Reshaping a minibinder for an RNA polymerase sigma factor

The target is an RNA polymerase sigma factor from Ignavibacteria, or possibly one domain of it. Its binding site is mostly helical and mixes hydrophobic side chains with charged and polar ones.

Target sequence: MLKQIKYKSLIKQLKNKIFSYALFMVNNRMDAEDITQEVFIKLWNNFENINLKKAKSWLLSSTHNLSIDYIRKRKNIMSDTMKINENKTSKDPNIMVDPEISYKRNLLKERINNSIKKLPDNLKSVFVLYEIEGFKYKEISKALDVPINSVKVYLLRARKKLQEDLREFRYEN

Starting minibinder, 64 residues: MTPEELAEFRRLLFDWSPEEVARFEAGELDRGQAMPYMPPRYDELVDAFANGTYEEFARRPRRE

The two are predicted to dock like this:
């Protein structure tokens, strides 16, 4: 009963952050959903007792590692044979479709999302966790197993790449 | 997980009603439709680019 209460609290608190991070990393909504389910099921199965602080850290680390595995798996599939006949992902993830948002804002969101997707994985991870999800440097350092100074450097490089990629869109419309 | 625990887990994860869980288990519901989320900071990021203020946004220290 106590485990179920803490588990439900973690789901409500973190499911959207976990899903959003996985989605940016793997750029496939179905895979991001599978990753999200898998990490929460693994948390339940691997912990007899739940410590909320440790579980949060474990979920973030596990989500990152599983996302990297999914990225690697898709690269291997692409190099083998999977080109068209199983491609149900003809659409990008549907994370920013809102009919009440203006046409220009939707175009900007698509440009931003595409720029994030083009980041190298190490830069993308830090950028999404810090800039979009709002995690602290120490939390990111622990989850990614990199020094805090590397987190700061990766963030700076990610920001520079986005600014360069998005320079012309600002006010031109 | 028991089947009952898994059903409750999916209900919480996807914010499904009991009817939606039954439809999913019957293969009638696409689970992907149930997880829309963008954190508030994403909208702040979009605003910073839209207004041409991202350089200022990125330079502001956050509390750590």
């Amino acid at each position: 009963m106590l485990k179920q209460i803490k588990y439900k609290s973690l789901i409500k608190q973190l499911k959207n952050k976990i899903f959003s991070y996985a989605l940016f990393m793997v750029n496939n909504r179905m895979d991001a959903e599978d990753i999200t389910q898998e990490v929460f099921i693994k948390l339940w199965n691997n912990f007899e007792n739940i410590n909320l602080k440790k579980a949060k850290s474990w979920l973030l680390s596990s989500t990152h590692n599983l996302s990297i595995d999914y990225i690697r798996k898709r690269k291997n599939i692409m190099s083998d044979t999977m080109k068209i006949n199983e491609n149900k992902t003809s659409k990008d993830p549907n994370i920013m479709v809102d009919p009440e948002i203006s046409y220009k804002r939707n175009l900007l969101k698509e440009r931003i999302n595409n720029s994030i997707k083009k980041l190298p994985d190490n830069l993308k991870s830090v950028f999404v966790l810090y800039e979009i999800e709002g995690f602290k440097y120490k939390e990111i350092s622990k989850a990614l197993d990199v020094p805090i100074n590397s987190v700061k450097v990766y963030l700076l490089r990610a920001r520079k790449k986005l600014q360069e990629d998005l320079r012309e869109f600002r006010y031109e419309n | 997980m028991t089947p009952e625990e898994l059903a409750e887990f999916r209900r919480l994860l996807f914010d499904w009603s009991p009817e939606e869980v039954a439809r999913f288990e019957a293969g009638e519901l696409d689970r992907g439709q149930a997880m829309p989320y963008m954190p508030p900071r994403y909208d702040e990021l979009v605003d910073a680019f839209a207004n041409g203020t991202y350089e200022e946004f990125a330079r502001r220290p956050r509390r750590e």

Every structure and outcome here is predicted by computation, and none is measured. Each variant is made from the best design so far, called the incumbent, and compared with it. Mutations are always in the binder.

Does F57W raise, lower or preserve binding to the target?

Result: It raises predicted binding, and W57 is carried forward. In binder helix 4, both the old and the new ring rest against target E131, while binder M35 gains a backbone hydrogen bond to target R29. The larger indole may cover the glutamate better, but the contacts offer no clear explanation.

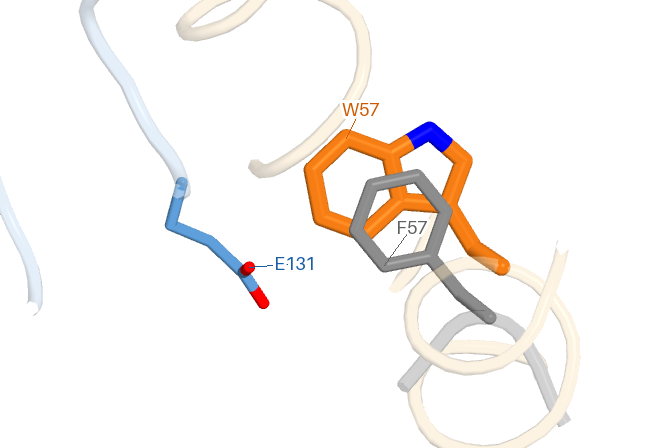
F57W beside target E131, with the old side chain gray, the new one orange and the target residue blue. Dashes in these pictures mark polar contacts in a single prediction; the text counts only contacts that most of the models share.

Is binding lost with R41G+A58W?

Result: Yes, predicted binding declines. In binder helix 3, glycine exchanges arginine's packing on target I132 and hydrogen bond to the E131 backbone for a backbone bond with I132. In helix 4, W58 reaches target Q163 but loses the backbone hydrogen bond to R159. Binder F49 also leaves target L162, and binder Y54 loses its bond to target E131. Either mutation could be responsible.

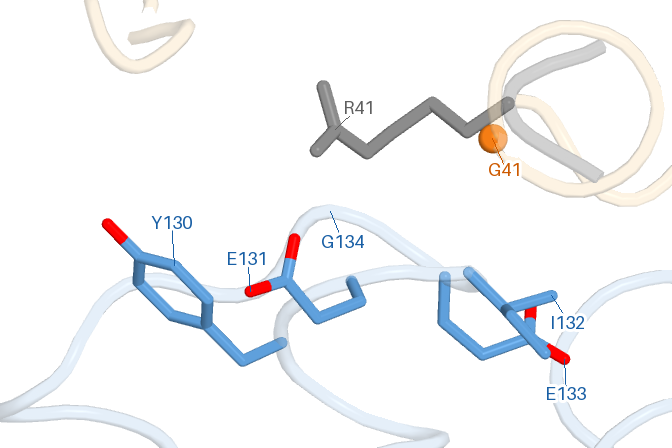
R41G near target Y130, E131, I132, E133 and G134.

Does the Y54D variant show enhanced affinity over the incumbent?

Result: No, predicted affinity is greatly diminished. The helix 4 tyrosine hydrogen-bonds to target E131 and lies against E131, R159 and Q163. The aspartate variant cannot be placed reliably, so its contacts are unknown. Removing the ring and putting a negative charge near a glutamate are both plausible costs.

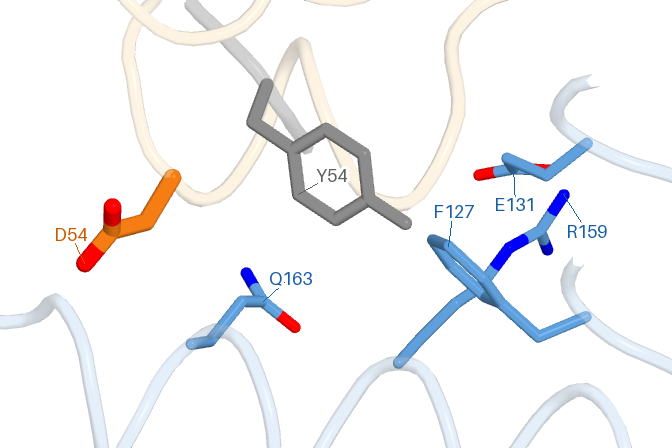
Y54D, laid onto the earlier design's pose, with target F127, E131, R159 and Q163.

Is M35L+Y42F harmful or helpful to the complex?

Result: Harmful, as modelled. In binder helix 3, F42 adds packing against target I112, N113 and I116, but lacks the hydroxyl that bonds to N113. In the binder's central loop, L35 keeps target F19 and gives up K15. The lost hydrogen bond may outweigh the extra packing, though the paired mutations leave the cause open.

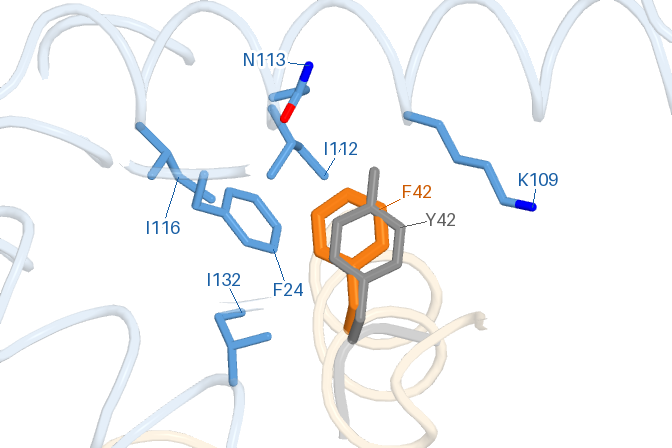
Y42F among target F24, K109, I112, N113, I116 and I132.

How does the L13W variant bind compared with the incumbent?

Result: It is predicted to bind more weakly. This helix 1 position keeps target K15, T36 and Q37 but no longer reaches F40. Nearby, binder D15 loses its salt bridge to target K15, and binder F14 parts from target Q37. Tryptophan's bulk seems to unsettle its neighbours.

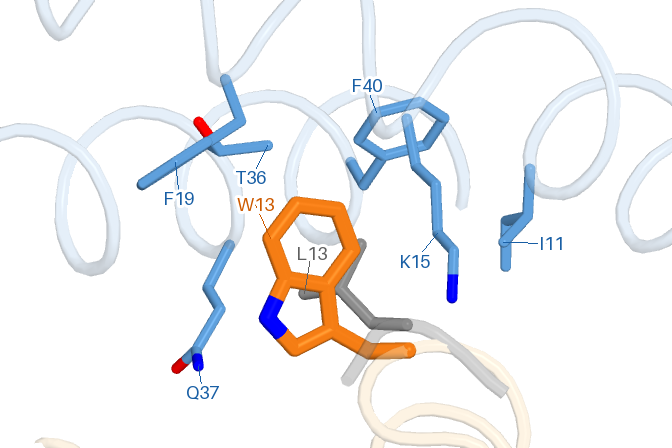
L13W with target K15, T36, Q37 and F40.

Does A58F help, hurt or make no difference?

Result: It hurts predicted binding. Phenylalanine keeps the backbone hydrogen bond to target R159 and adds contacts with F127, E131 and Q163. However, binder L45 and F49 lose target I132 and L162, respectively. The L162 contact also disappears in the variant containing A58W, suggesting that a large ring here displaces binder helix 3.

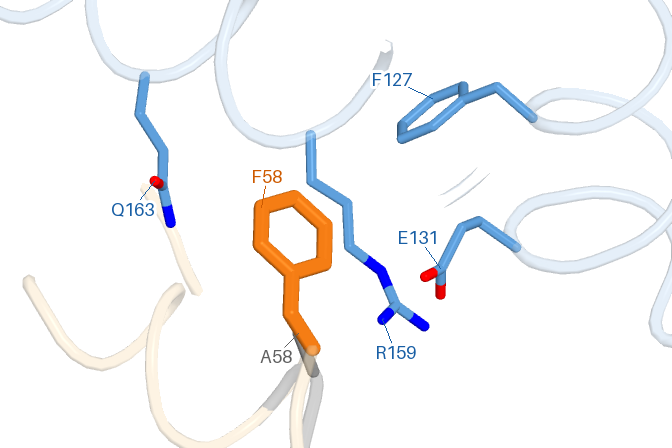
A58F with target F127, E131, R159 and Q163.

Is binding raised, lowered or preserved by L45F+F49M?

Result: Lowered, according to the prediction. In binder helix 3, F45 adds target I112 to its partners. M49 retains only I112, giving up the old ring's contacts with target L162, Q163 and L166. A flexible methionine may span this patch less well than a broad ring, but its effect is not isolated.

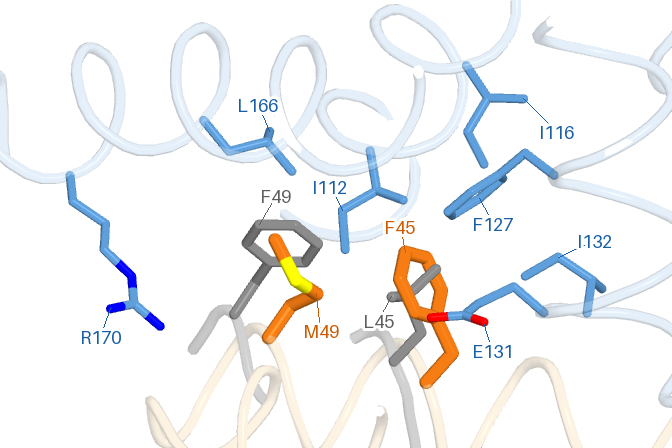
L45F+F49M near target I112, F127, I132 and L166.

Does M1V cost the design any binding?

Result: Yes, computed binding falls. At the binder's N-terminus, methionine lies against the aromatic rings of target Y7 and W44, whereas valine only grazes target I41 and N45. The short, branched side chain probably lacks the reach to cover those rings.

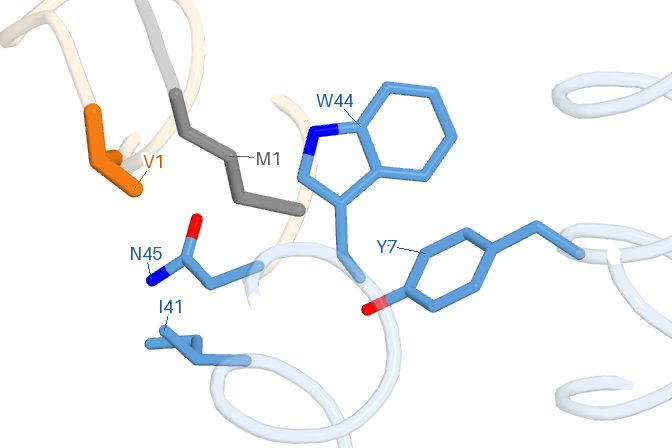
M1V with target Y7, I41, W44 and N45.

Does P36H enhance affinity over the incumbent?

Result: Yes, predicted affinity is enhanced, and H36 joins the incumbent. In the central loop, proline only brushes target R29, and histidine only brushes R29 and K88. Elsewhere, binder M35 gains packing on target E33, and binder E5 on target W44. The benefit may be indirect, perhaps from releasing proline's constraint on the backbone.

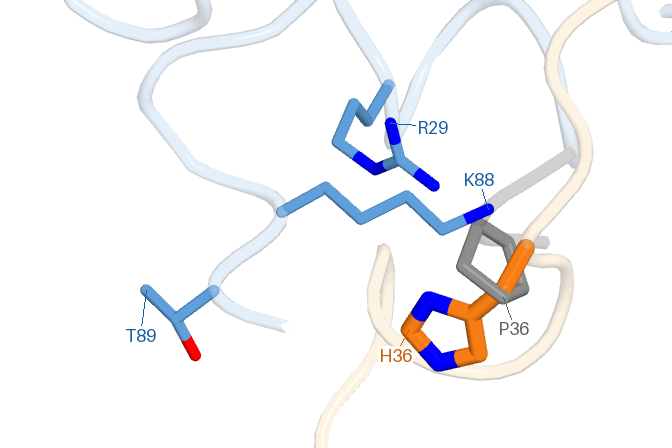
P36H near target R29, K88 and T89.

Is F14K harmful or helpful to the complex?

Result: Harmful, in the prediction. This helix 1 position trades packing on target Q37 for a salt bridge with E33. Binder G32 loses its backbone hydrogen bond to that same glutamate, and binder L13 leaves target T36. Lysine may be competing with the central loop for a partner.

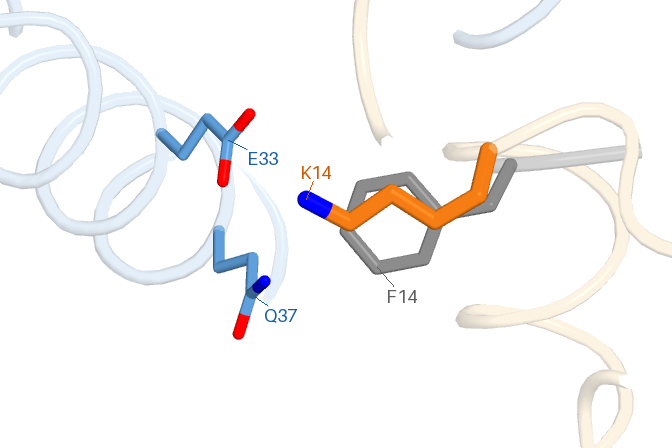
F14K with target E33 and Q37.

How does L12V+A34L bind relative to the incumbent?

Result: It is expected to bind more tightly, and both mutations are kept. In helix 1, V12 preserves leucine's contacts with target K8, I11 and K15 and adds K12. In the central loop, L34 keeps the backbone hydrogen bond to target E33 and now also packs against it. Binder L13 gains target I11. Both mutations appear to extend the fit, so neither can take sole credit.

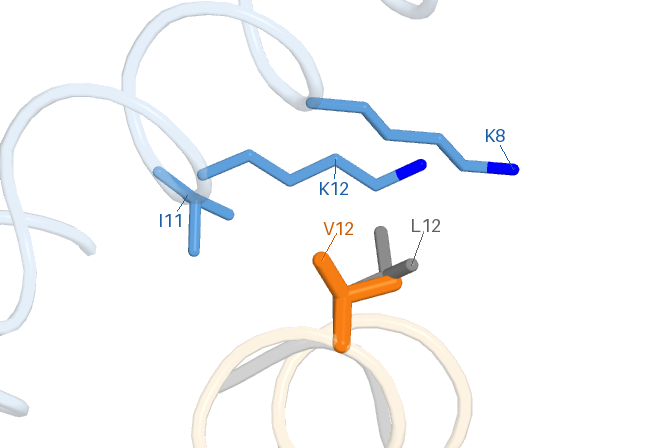
L12V with target K8, I11 and K12.

Does P39I help, hurt or leave binding as it is?

Result: It hurts predicted binding badly. The loop proline rests on target I132, and isoleucine keeps that contact while adding target N16, K17 and S20. Binder M1 loses a backbone hydrogen bond to target N45, but the contacts hardly explain so large a drop. Proline's rigidity may shape the approach to binder helix 3.

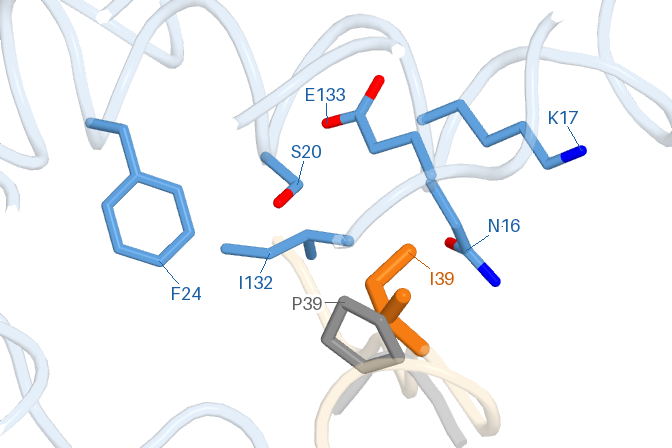
P39I near target N16, K17, S20 and I132.

Does M38L raise, lower or preserve binding?

Result: It roughly preserves predicted binding, and the incumbent keeps M38. The loop methionine makes only glancing contact with target K109, while leucine settles against target F24. This small hydrophobic gain apparently counts for little.

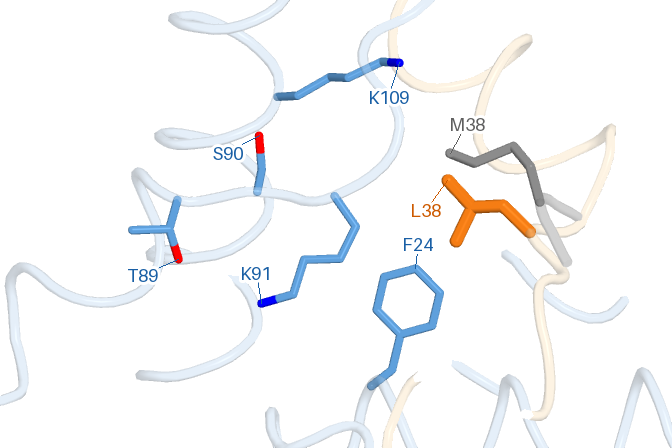
M38L near target F24, K91 and K109.

Is binding lost with M38L+P39I?

Result: Yes, modelled binding declines steeply. Binder L38 finds no stable partner, and I39 touches target S20 and I132. Binder G32 and Q33 both lose backbone hydrogen bonds to target E33. Since M38L alone is about neutral and P39I alone is very damaging, replacing the proline is the likely cause.

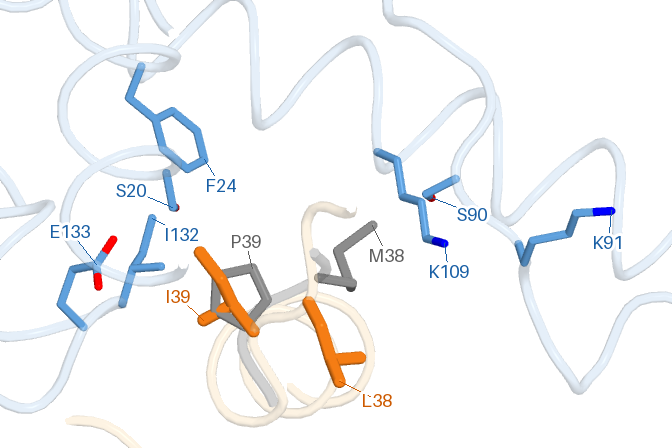
M38L+P39I near target S20, F24, K109 and I132.

Does the F9I variant show enhanced affinity over the incumbent?

Result: No, predicted affinity is comparable, and F9 stays. In helix 1, isoleucine keeps target Y7 and gains W44, but gives up I11, Q37, F40 and I41. Its neighbours may compensate, as binder M1 and L6 pick up target I41 and binder L13 picks up target F40.

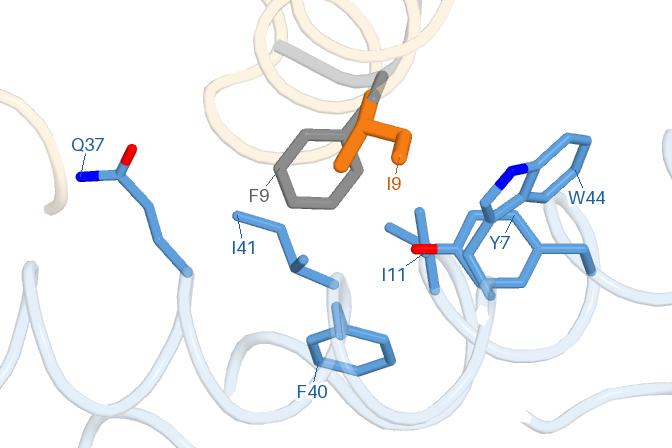
F9I among target Y7, I11, Q37, F40, I41 and W44.

Is W57Y harmful or helpful to the complex?

Result: Neither; it is modelled as roughly neutral, and W57 remains. Tyrosine only skims target E131, where tryptophan packs, and binder Y54 also loses its packing there. Gains elsewhere, including a hydrogen bond from binder Y42 to the backbone of target K109, may offset this.

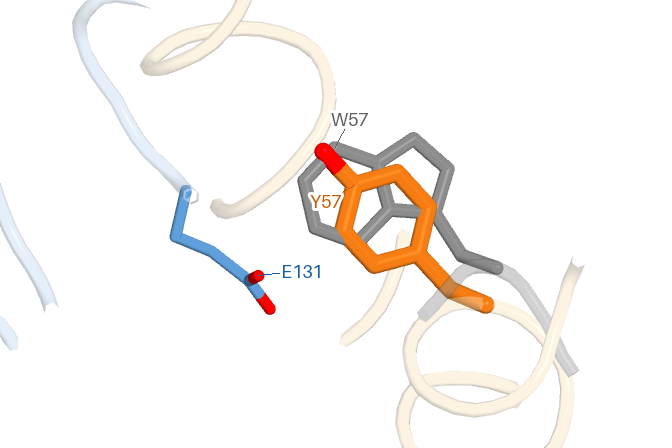
W57Y beside target E131.

How does the M35L+Y37F variant bind compared with the incumbent?

Result: More weakly, by the prediction. In the central loop, F37 shifts from target N16 toward the hydrophobic L23 and F24, while L35 loses target K15 and a backbone hydrogen bond to E33. Bonds from binder G32 to target E33 and binder H36 to target R29 also vanish. A weakened polar network may be the cost, though neither mutation is tested alone.

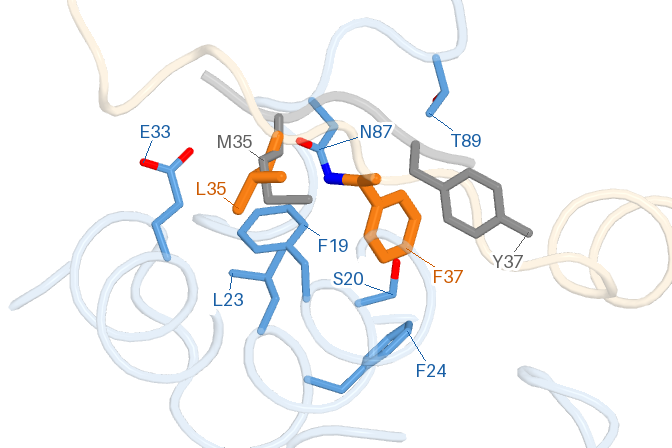
M35L+Y37F with target F19, S20, L23, F24 and E33.

Does E64N help, hurt or come out neutral?

Result: It is about neutral for predicted binding, so E64 stays. At the binder's C-terminus, glutamate lies against target K136, which asparagine scarcely reaches. No other contacts change, suggesting that this terminal contact contributes little.

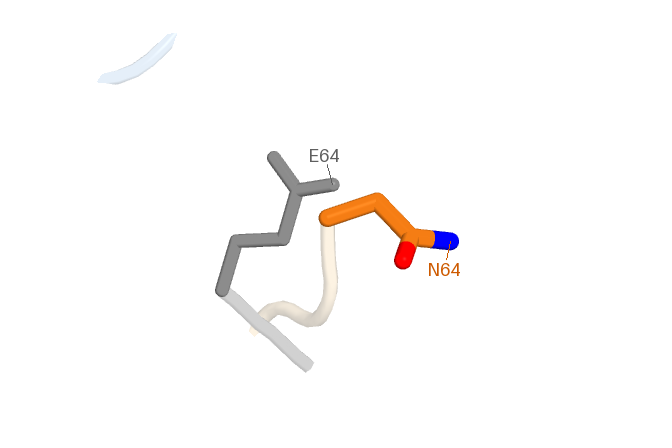
E64N, with the old binder laid onto the new pose.

Does H36G+Y42L raise, lower or preserve binding?

Result: It lowers predicted binding sharply. Binder H36 hydrogen-bonds to target R29 in this incumbent, and glycine loses that bond. Binder L42 keeps target K109 and I132 but loses the packing on F24 and the hydrogen bond to N113. That bond is also missing in the variant containing Y42F, which hints that it matters, although a loop loosened by glycine could share the blame.

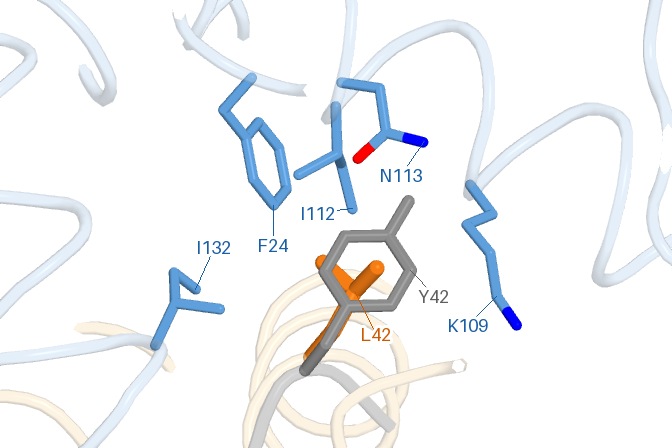
Y42L with target F24, K109, I112, N113 and I132.

Which design is best overall? It carries L12V+A34L+P36H+F57W and is predicted to bind far better than the start, with a confidently modelled interface.

Final sequence: MTPEELAEFRRVLFDWSPEEVARFEAGELDRGQLMHYMPPRYDELVDAFANGTYEEWARRPRRE

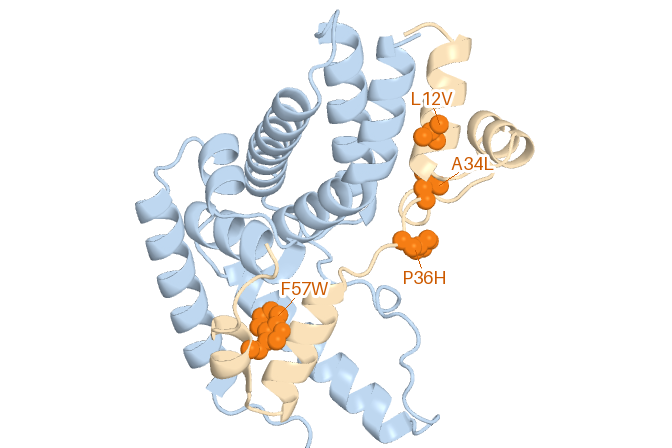
The final complex, with the target pale blue, the binder pale orange and the side chains that differ from the start as orange spheres.

What does this target want from a binder? At the binder's N-terminal end, the predictions favor a long, flexible M1 against target Y7 and W44, followed by a hydrophobic helix face. That face has phenylalanine or isoleucine at 9, modest aliphatic side chains at 12 and 13, and phenylalanine at 14, with binder D15 pairing with target K15 just beyond it.

In the central loop, they favor backbone hydrogen bonds to target R29 and E33, along with binder M35, H36 and especially P39. Binder L34 is favored together with V12.

In helices 3 and 4, aromatic residues appear to carry much of the interface. Binder Y42 and Y54 each offer a ring for packing and a hydrogen bond, to target N113 and E131 respectively. Binder F49 spans target I112, L162 and L166, and position 57 takes tryptophan or tyrosine. The evidence for Y42 and F49 comes only from paired mutations, while positions 38 and 64 tolerate the single changes tried.

The predictions most strongly disfavor Y54D, P39I and H36G+Y42L. They also argue against tryptophan at 13, large rings at 58, lysine at 14 and valine at 1. A new contact is worth judging by what it displaces, since several variants that gain contacts lose others and fare worse.